The target is a DUF302 domain-containing protein from Chloroflexota; the sequence shown may be just one domain of it. Its binding site is mostly helical and mixes hydrophobic side chains with polar and charged ones.

Target sequence: MFNEQVESLRSLHITHFTVEHVVVPSRYSFEEIITALEARVGVYGNWEIIPHQLAASKASWEDVSEKITPLIGESGFTTFVKMEQGLLLSLTGKPKRIVQYVLGNPMIGVMMIEEVPEAGLYIPPKLLVYEDYDRRAFVSYDRTASLLSQYQNEQLTQIAKLVDHKLDELAKAVTGNDIIATNDSGIN

Starting binder, an 87-residue minibinder: MKKKKKEEGSSGWKQAMKRAIRKAASENGVKPEDLTREQLVEMVKEFYRKHFAANGSNDISEIELEIFLKIARNIIKELKKEDEKES

A model of the two together, with the target as the first chain:
């Protein structure tokens, strides 16, 4: 059983898996994407305050959902972090707008973390809105189900597809474009 | 009404869904494993509206519904195993 034990140790340290990386070019400007996105996602605020309050009060699941649901936007998401990554580029004389949103739905996130605690590395998902140097705007993200497929947990994968459906719909809504489907016809 | 034993330390969402499933089964006079697809759909829509729907967002999509139906069926399998241990 020597080889089997060595293989088990190596798989615990480094794994390789395939990720679905989505890039959606926008029919709208960077500013229009930001406006449309922020109209569709909620604002969670300081991510630590609500969970600590709920834990201190020994909240039921119903109490949790009543507190969190009003913070969810029509996209099904709320924003935990908005990171303007491009600010330092503007200091270099090459302005390029880049905003990362860390967004999700805590009610869905708990379902995933309960299945596999390590899922917390990849959730809440990150969504990037950025410009190239020709001022063309894009939305980009990695699909959560592909990131979590490495854990080979069917229920986790199904819950993650819920997140991906919401991400896809948000991306289409704020860019005015469809998502290129590599599974149907290959590279477009 | 008989008080059901609690599952201490498990997730709140699973307990909430187990309660929703048992309520739907009782209202329809069947065991959880005997709920029809239509009865599960109605339970899932109510559960989604209560815990996941945003203000101004009304409808679970067909894709989301199928995902939740699969989740509910997995939990029904858990409930069946629990009931068989008590018989």
């Amino acid at each position: 059983m020597f080889n089997e034990q060595v293989e088990s140790l190596r798989s615990l340290h480094i794994t390789h898996f395939t990720v679905e990386h989505v890039v959606v070019p926008s029919r709208y400007s960077f500013e229009e994407i930001i406006t449309a996105l922020e109209a569709r996602v909620g604002v969670y605020g300081n991510w630590e305050i609500i969970p600590h309050q709920l834990a201190a009060s020994k909240a039921s699941w119903e109490d949790v959902s009543e507190k969190i649901t009003p913070l969810i936007g029509e996209s099904g998401f709320t924003t935990f972090v908005k990171m303007e990554q491009g600010l330092l580029l503007s200091l270099t004389g090459k302005p390029k707008r880049i905003v990362q949103y860390v967004l999700g739905n805590p009610m869905i996130g708990v379902m995933m973390i309960e299945e596999v605690p390590e899922a917390g590395l990849y959730i809440p998902p990150k969504l990037l809105v950025y410009e190239d140097y020709d001022r063309r705007a894009f939305v980009s993200y990695d699909r959560t189900a592909s990131l979590l497929s490495q854990y080979q947990n069917e229920q986790l994968t199904q819950i993650a597809k819920l997140v991906d459906h919401k991400l896809d719909e948000l991306a289409k809504a704020v860019t005015g474009n469809d998502i290129i489907a590599t599974n149907d016809s290959g590279i477009n | 009404m008989k008080k059901k034993k609690k599952e201490e330390g498990s997730s709140g969402w699973k307990q909430a869904m187990k309660r929703a499933i048992r309520k739907a089964a009782s209202e329809n006079g069947v065991k959880p494993e005997d709920l029809t697809r239509e009865q599960l759909v109605e339970m899932v829509k109510e559960f989604y509206r209560k815990h996941f729907a945003a203000n101004g967002s009304n409808d679970i999509s067909e894709i989301e519904l199928e995902i939740f139906l699969k989740i509910a069926r997995n939990i029904i399998k858990e409930l069946k195993k629990e009931d068989e241990k008590e018989s």

At the outset, binder helices 2 and 3 lie against target Trp61 and the stretch from Met107 to Glu115, while binder helix 4 follows the target from Glu154 to Lys166. All structures here are computed rather than measured, so every effect on binding is a prediction. Each design mutates the working design, the best binder so far, which is initially the starting sequence.

## Design 1: positions 52 and 64

The binder gets tyrosine in place of Phe52 in helix 3 and leucine in place of Glu64 in helix 4. Phe52 rests on target Met107, Ile108 and Met111; Glu64 touches target Leu162 and His165 and forms a salt bridge with Lys166.

Predicted affinity decreases sharply, and both mutations are dropped. The binder can no longer be placed reliably, so its new contacts are unknown. Losing the charge pair or burying a hydroxyl could be responsible.

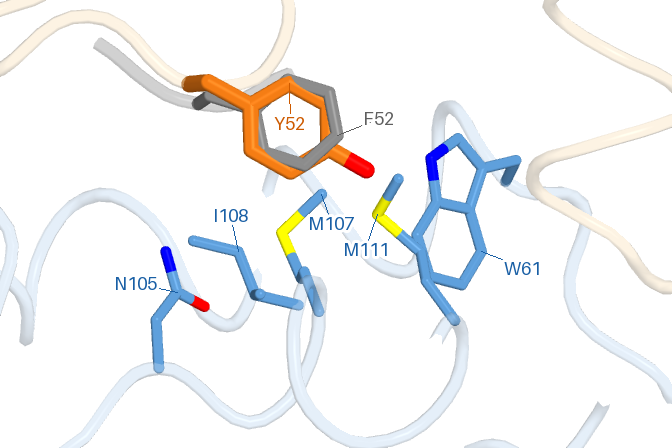
Tyrosine (orange) in place of binder Phe52 (gray), with target residues including Met107, Ile108 and Met111 in blue. In every panel, a dashed line is a polar contact in that particular model; the text goes by what most predictions agree on, which may be fewer bonds.

## Design 2: positions 13 and 70

Phenylalanine goes in place of Trp13 in helix 2, and histidine in place of Lys70 in helix 4. Trp13 contacts target Trp61 and Met111 and hydrogen-bonds to Glu114; Lys70 pairs with target Glu154 and touches Gln158.

This design underperforms in silico and is set aside. Phe13 keeps the packing without the hydrogen bond, His70 trades the salt bridge for a hydrogen bond, and binder His51 loses its bonds to target Trp61 and Ser65. Any of these losses may contribute.

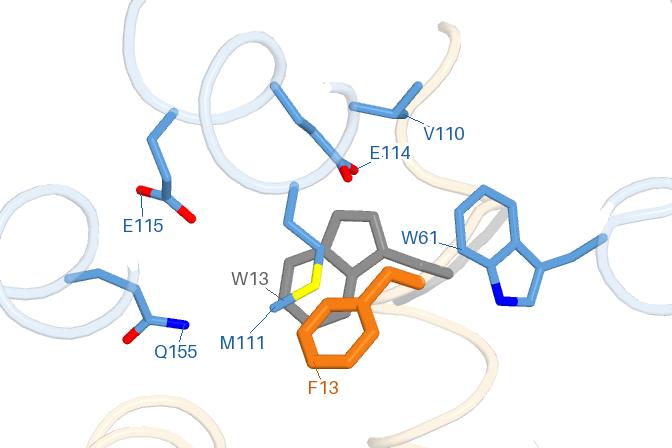
Phenylalanine in place of binder Trp13, near target Trp61, Met111 and Glu114.

## Design 3: position 70

Glycine in place of Lys70 removes the side chain that meets target Glu154 and Gln158.

Predicted affinity is essentially unchanged, and Lys70 stays. Glycine makes no lasting contact, which suggests the salt bridge is worth little, as is common when water competes for the charges.

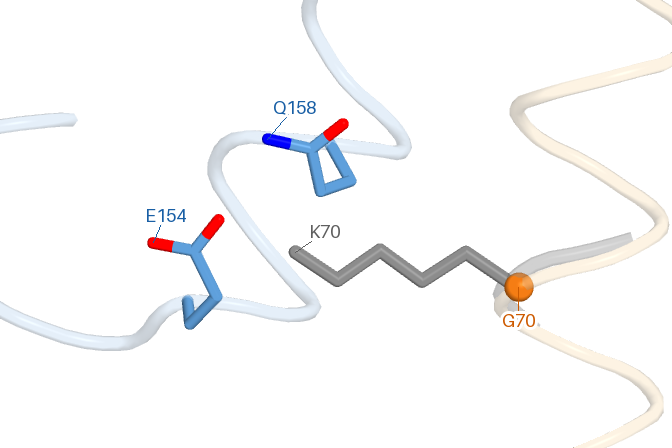
Glycine in place of binder Lys70, opposite target Glu154 and Gln158.

## Design 4: positions 6 and 87

This design has glutamate in place of Lys6 in helix 1 and alanine in place of Ser87 at the chain's end. Neither original residue contacts the target consistently.

It performs like the working design in silico and is not adopted. The new residues also stay off the target, which probably explains the tie.

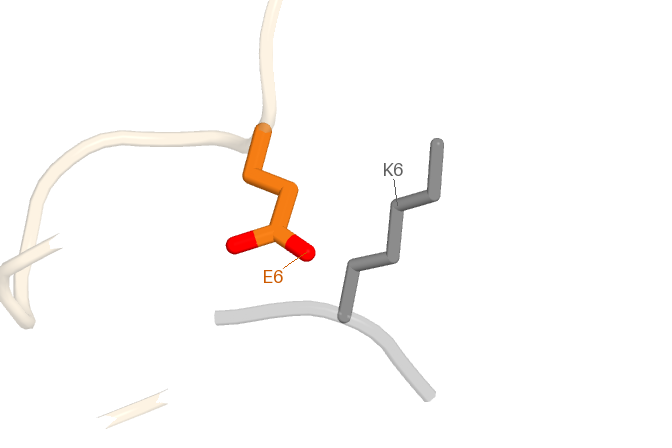
Glutamate in place of binder Lys6, with the old binder overlaid on the new pose and no target residue close enough to draw.

## Design 5: positions 11 and 64

The mutations are phenylalanine in place of Ser11 in helix 1 and aspartate in place of Glu64. Ser11 hydrogen-bonds to target Glu114, while Glu64 meets target Leu162, His165 and Lys166.

Predicted affinity increases, and this becomes the working design. Phe11 settles onto target Trp61, Val64 and Val110, and binder Trp13 now bonds to target Glu114 through its backbone. The shorter Asp64 keeps the salt bridge to target Lys166. Covering a hydrophobic patch with a ring is a plausible source of the gain, though the two mutations are not separated here.

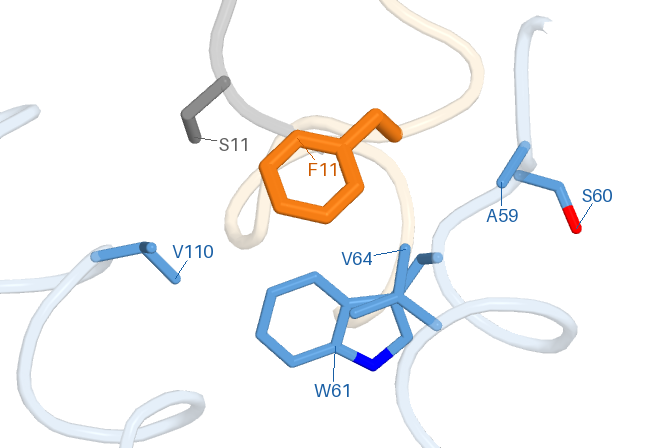
Phenylalanine in place of binder Ser11, by target Trp61, Val64 and Val110, with the old binder overlaid on the new pose.

## Design 6: position 72

Helix 4 receives valine in place of Ala72, which has no persistent contact with the target.

The result outperforms the working design in silico, so Val72 is carried forward. Valine makes no lasting contact either, but its binder neighbor Ile71 gains packing and a backbone hydrogen bond with target Gln155. The extra bulk may adjust how helix 4 sits.

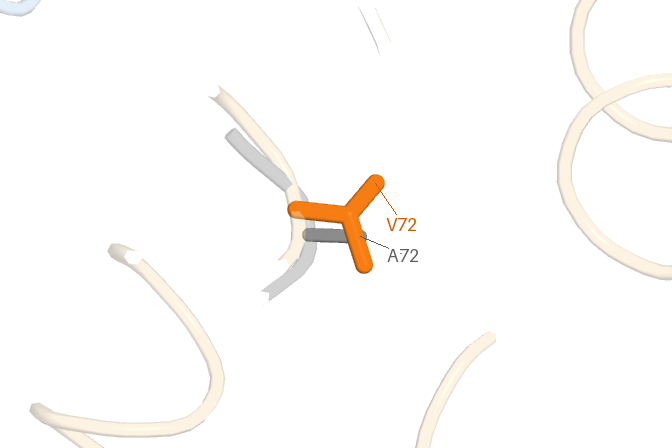
Valine in place of binder Ala72, with no target residue near enough to show.

## Design 7: positions 13 and 68

Phenylalanine in place of Trp13 is now combined with tryptophan in place of Phe68 in helix 4. Trp13 at this point touches target Trp61, Met111, Glu114, Glu115, Gln155 and Ile159; Phe68 touches target Leu162.

Predicted affinity increases, and both mutations join the working design. Phe13 retains target Trp61, Met111 and the backbone bond to Glu114, while Trp68 spans target Leu162 and Met111. Binder Lys14 gains a backbone bond to target Glu114, although hydrogen bonds from binder Tyr48, His51 and Phe52 disappear. The larger ring at 68 may complement the smaller one at 13, which would explain why Phe13 fares differently here than in design 2.

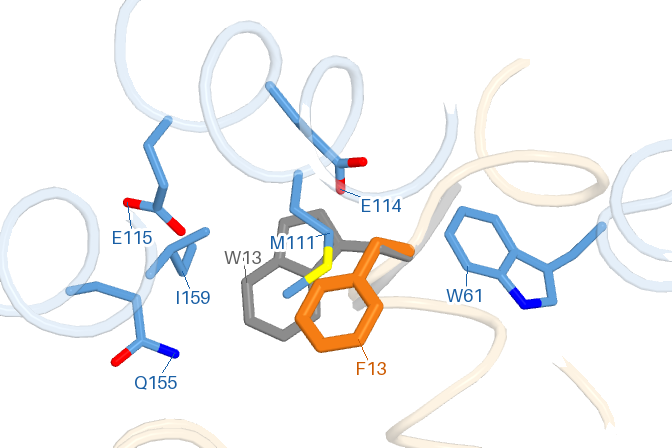
Phenylalanine in place of binder Trp13, among target Trp61, Met111, Glu114 and Ile159.

## Design 8: position 54

Glutamine goes in place of Ala54, a loop residue that only grazes target Ile72, Gly73 and Glu74.

Predicted affinity holds level, and alanine remains. Gln54 merely brushes target Thr69 and Pro70, so this position seems too peripheral for either side chain to matter much.

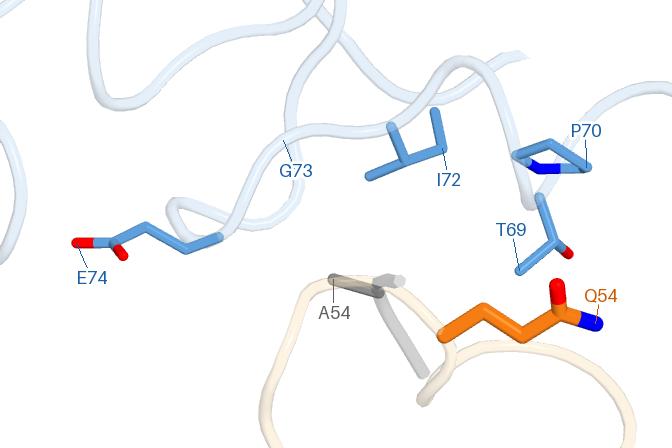
Glutamine in place of binder Ala54, near target Thr69, Pro70 and Ile72.

## Design 9: positions 11 and 75

The binder takes lysine in place of Phe11 and threonine in place of Ile75 in helix 4. Phe11 covers target Trp61, Val64 and Val110, whereas Ile75 hardly reaches target Gln155.

The pair underperforms in silico and is discarded. Thr75 gains a hydrogen bond to target Gln155, but Lys11 finds no stable partner, and binder Phe52 leaves target Trp61. Uncovering the hydrophobic patch probably outweighs the new bond.

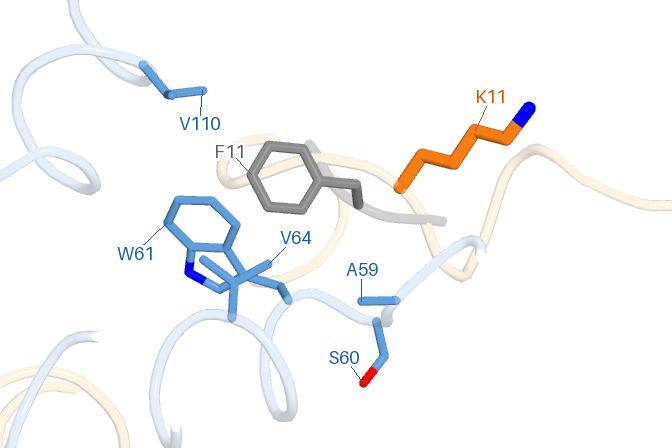
Lysine in place of binder Phe11, beside target Trp61, Val64 and Val110.

## Design 10: position 11

Leucine in place of Phe11 swaps the ring on target Trp61, Val64 and Val110 for a branched hydrophobic group.

Predicted affinity decreases, so Phe11 stays. Leu11 rests against target Ser60 instead, and binder Lys14 loses its backbone bond to target Glu114. Hydrophobicity alone appears insufficient; the patch may need a ring's reach and flat face.

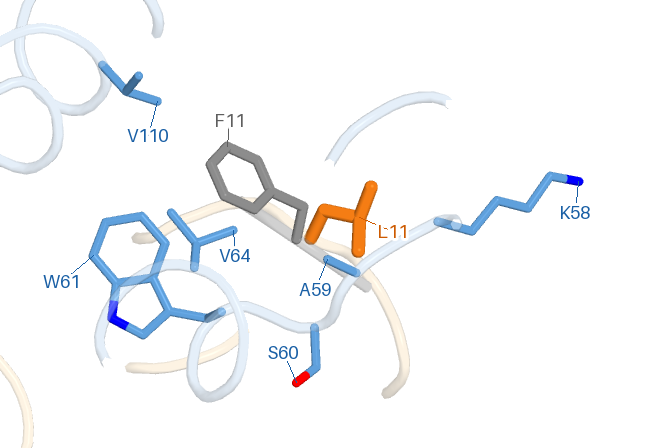
Leucine in place of binder Phe11, with target Ser60, Trp61, Val64 and Val110.

## Design 11: positions 52 and 53

Tyrosine in place of Phe52 comes with valine in place of Ala53 in the adjoining loop. Phe52 lies against target Trp61, Met107, Ile108 and Met111, and Ala53 skims target Thr69.

In silico this roughly matches the working design, which is retained. Tyr52 preserves the packing and hydrogen-bonds to the backbone of target Met107, while Val53 remains marginal. Tyrosine thus looks tolerable, shifting suspicion in design 1 toward Leu64, although the binder has changed since then.

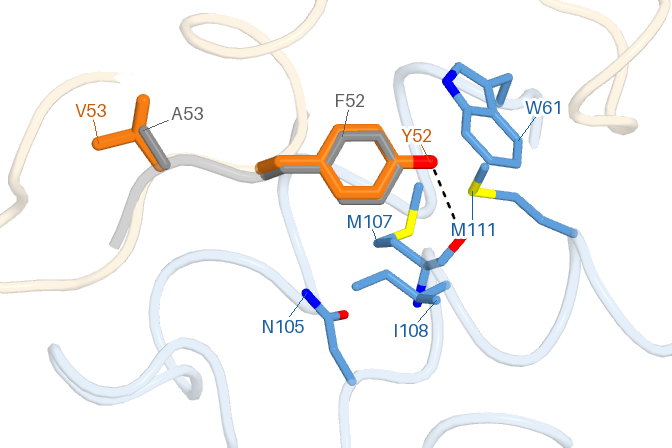
Tyrosine in place of binder Phe52 and valine in place of Ala53, with target Trp61, Met107, Ile108 and Met111.

## Design 12: positions 51 and 68

This design puts aspartate in place of His51 in helix 3 and tyrosine in place of Trp68. His51 contacts target Trp61 and Glu62 and hydrogen-bonds to Ser65; Trp68 bridges target Met111 and Leu162.

It underperforms in silico by a wide margin and is dropped. Asp51 makes hydrogen bonds with target Trp61, Ser65 and Thr69, yet neither it nor binder Phe52 packs against that tryptophan. Tyr68 reaches only target Leu162. Lost ring packing at either position could explain the fall, as could an acid near target Glu62.

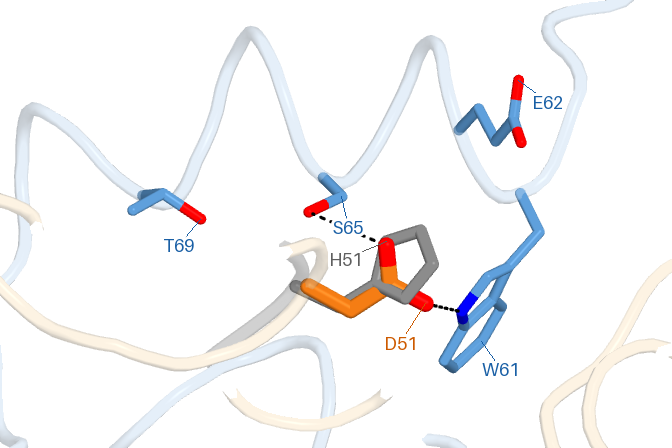
Aspartate in place of binder His51, facing target Trp61, Glu62, Ser65 and Thr69.

## Design 13: positions 55 and 64

Aspartate stands in place of loop residue Asn55, and asparagine in place of Asp64. Asn55 lightly touches target Thr69 and Ile72; Asp64 contacts target Leu162, hydrogen-bonds to His165 and pairs with Lys166.

Predicted affinity decreases, and neither mutation is kept. Asp55 has no regular contact. Asn64 lies against target Leu162 and His165 but loses both polar interactions, though binder Ser61 picks up a bond to that histidine. As with Leu64, the missing negative charge is a likely cause, but it is not tested alone.

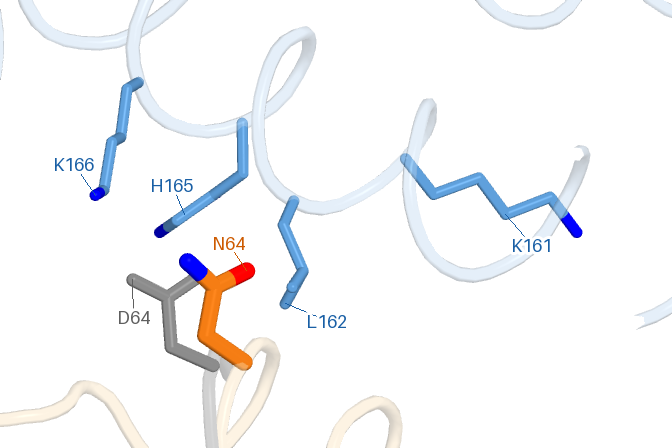
Asparagine in place of binder Asp64, near target Leu162, His165 and Lys166.

## Design 14: positions 11 and 63

Lysine in place of Phe11 is paired with glutamate in place of Ile63 in helix 4. Phe11 sits on the patch around target Trp61, and Ile63 leans on target His165.

The combination underperforms in silico, leaving the working design as it is. Glu63 adds a hydrogen bond to target His165, but Lys11 is disengaged, and binder Phe13 and Lys14 lose their backbone bonds to target Glu114. Removing the ring may loosen its neighbors too.

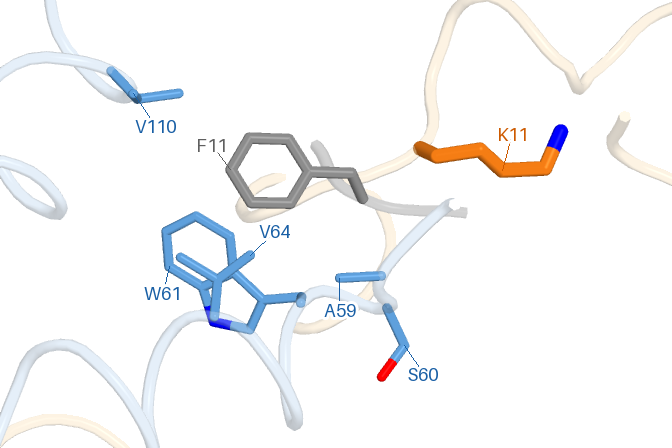
Lysine in place of binder Phe11, shown with target Trp61, Val64 and Val110.

## Design 15: positions 13 and 74

The mutations are asparagine in place of Phe13 and aspartate in place of Asn74 in helix 4. Phe13 packs against target Trp61 and Met111, and Asn74 hydrogen-bonds to target Gln155.

A large decrease in predicted affinity rules this design out. Asn13 scarcely reaches the target, and binder Phe11 slips off target Val64 and Val110. Asp74 loses the hydrogen bond and sits near the like charge of target Glu154. Poorer packing and repulsion may both contribute.

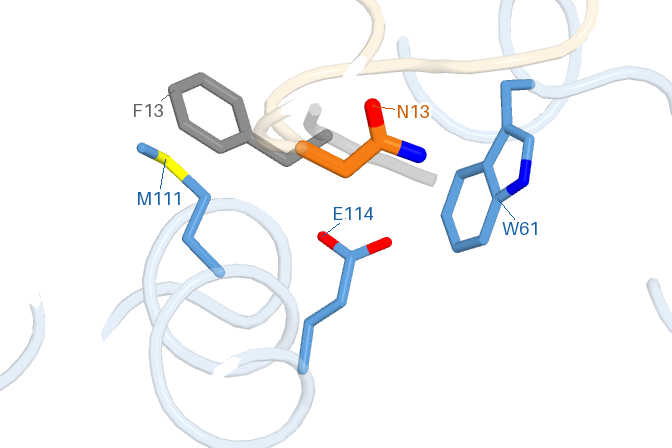
Asparagine in place of binder Phe13, by target Trp61, Met111 and Glu114.

## Design 16: position 13

The sole mutation is leucine in place of Phe13, whose ring touches target Trp61 and Met111.

Leucine underperforms in silico, and Phe13 is retained. Leu13 holds only target Trp61, while binder Phe11, Lys14 and Arg19 lose interactions with target Val110, Glu114 and Glu62, respectively. An aromatic ring here probably helps seat this whole region.

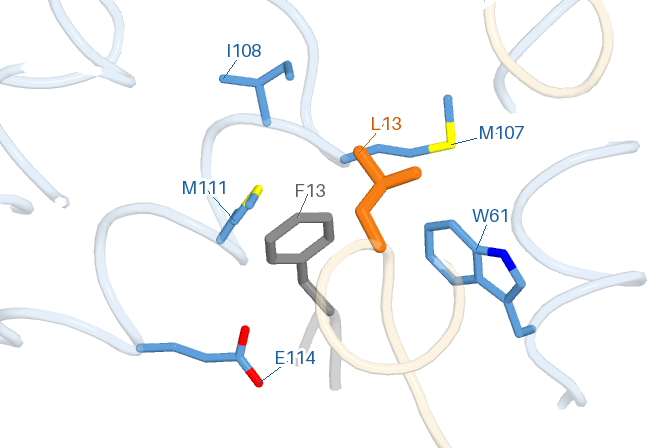
Leucine in place of binder Phe13, near target Trp61, Met107 and Met111.

## Design 17: positions 13 and 63

Threonine goes in place of Phe13, the ring on target Trp61 and Met111, and asparagine in place of Ile63, which touches target His165.

Predicted affinity decreases steeply, and both are discarded. Asn63 still meets target His165. Thr13 keeps both packing partners and even hydrogen-bonds to target Trp61 and the Met107 backbone, but binder Phe11 loses target Val64 and Val110. The new bonds apparently cannot replace a ring's bulk, though Asn63 may share the cost.

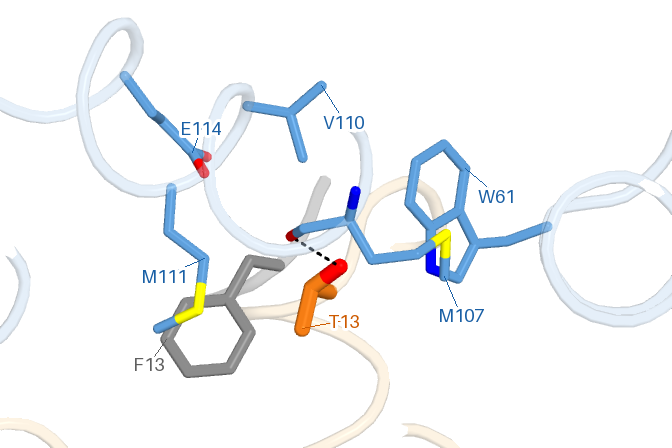
Threonine in place of binder Phe13, among target Trp61, Met107, Val110 and Met111.

## Design 18: position 11

Lysine in place of Phe11 now appears alone, replacing the ring on target Trp61, Val64 and Val110.

It underperforms the working design in silico and is not kept. Lys11 only brushes target Trp61, and the backbone bonds from binder Phe13 and Lys14 to target Glu114 vanish. This mutation could therefore account for designs 9 and 14, presumably because a flexible, charged side chain covers a hydrophobic patch poorly.

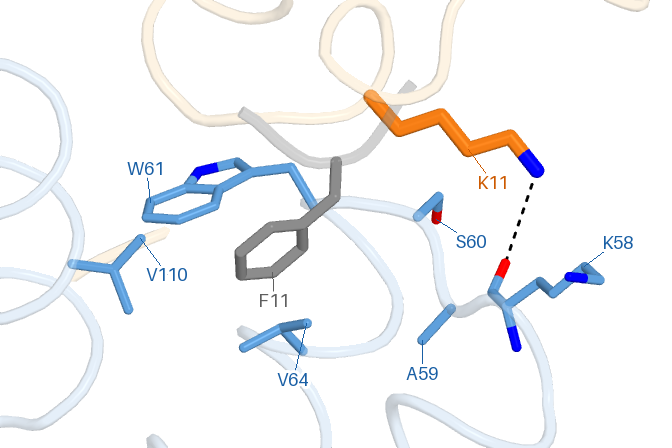
Lysine in place of binder Phe11, alongside target Lys58, Trp61, Val64 and Val110.

## What this target wants

The best binder is design 7, which far outperforms the start in silico. It carries Phe11 and Asp64 from design 5, Val72 from design 6, and its own Phe13 and Trp68.

Final sequence: MKKKKKEEGSFGFKQAMKRAIRKAASENGVKPEDLTREQLVEMVKEFYRKHFAANGSNDISEIDLEIWLKIVRNIIKELKKEDEKES

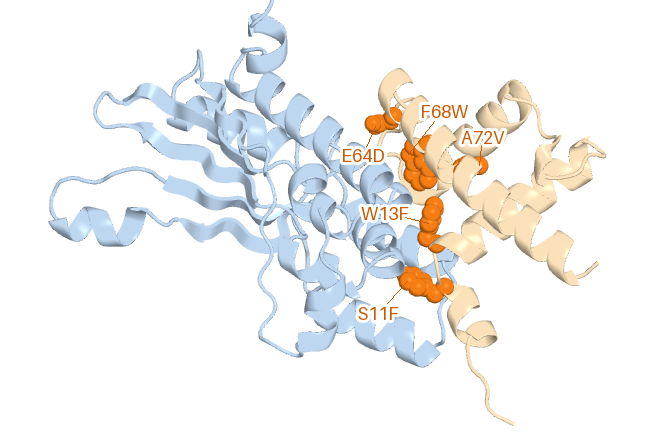
The final complex, with the target pale blue, the binder pale orange and side chains that differ from the start as orange spheres.

The predictions favor aromatic rings around target Trp61 and Met111. The evidence is clearest at binder positions 11 and 13, where phenylalanine does better than even leucine. Binder position 52 appears to accept phenylalanine or tyrosine, and His51 and Trp68 are favored, though only paired mutations support them.

Around this core, the predictions favor an acid at binder position 64, facing target Lys166, and valine at 72, which seems to act indirectly. The best model also has binder Ile67 and Ile71 lying along target Gln158 and Leu162, binder Lys14 and Arg19 pairing with target Glu115 and Glu62, and backbone bonds from binder positions 13 and 14 to target Glu114. The tested changes at binder positions 6, 53, 54 and 87, like glycine at 70, matter little.

The predictions argue against replacing the rings at 11 and 13 with aliphatic, polar or charged side chains and, less certainly, against neutralizing position 64 or placing acids near target Glu62 and Glu154. Above all, they disfavor giving up aromatic packing in exchange for extra hydrogen bonds.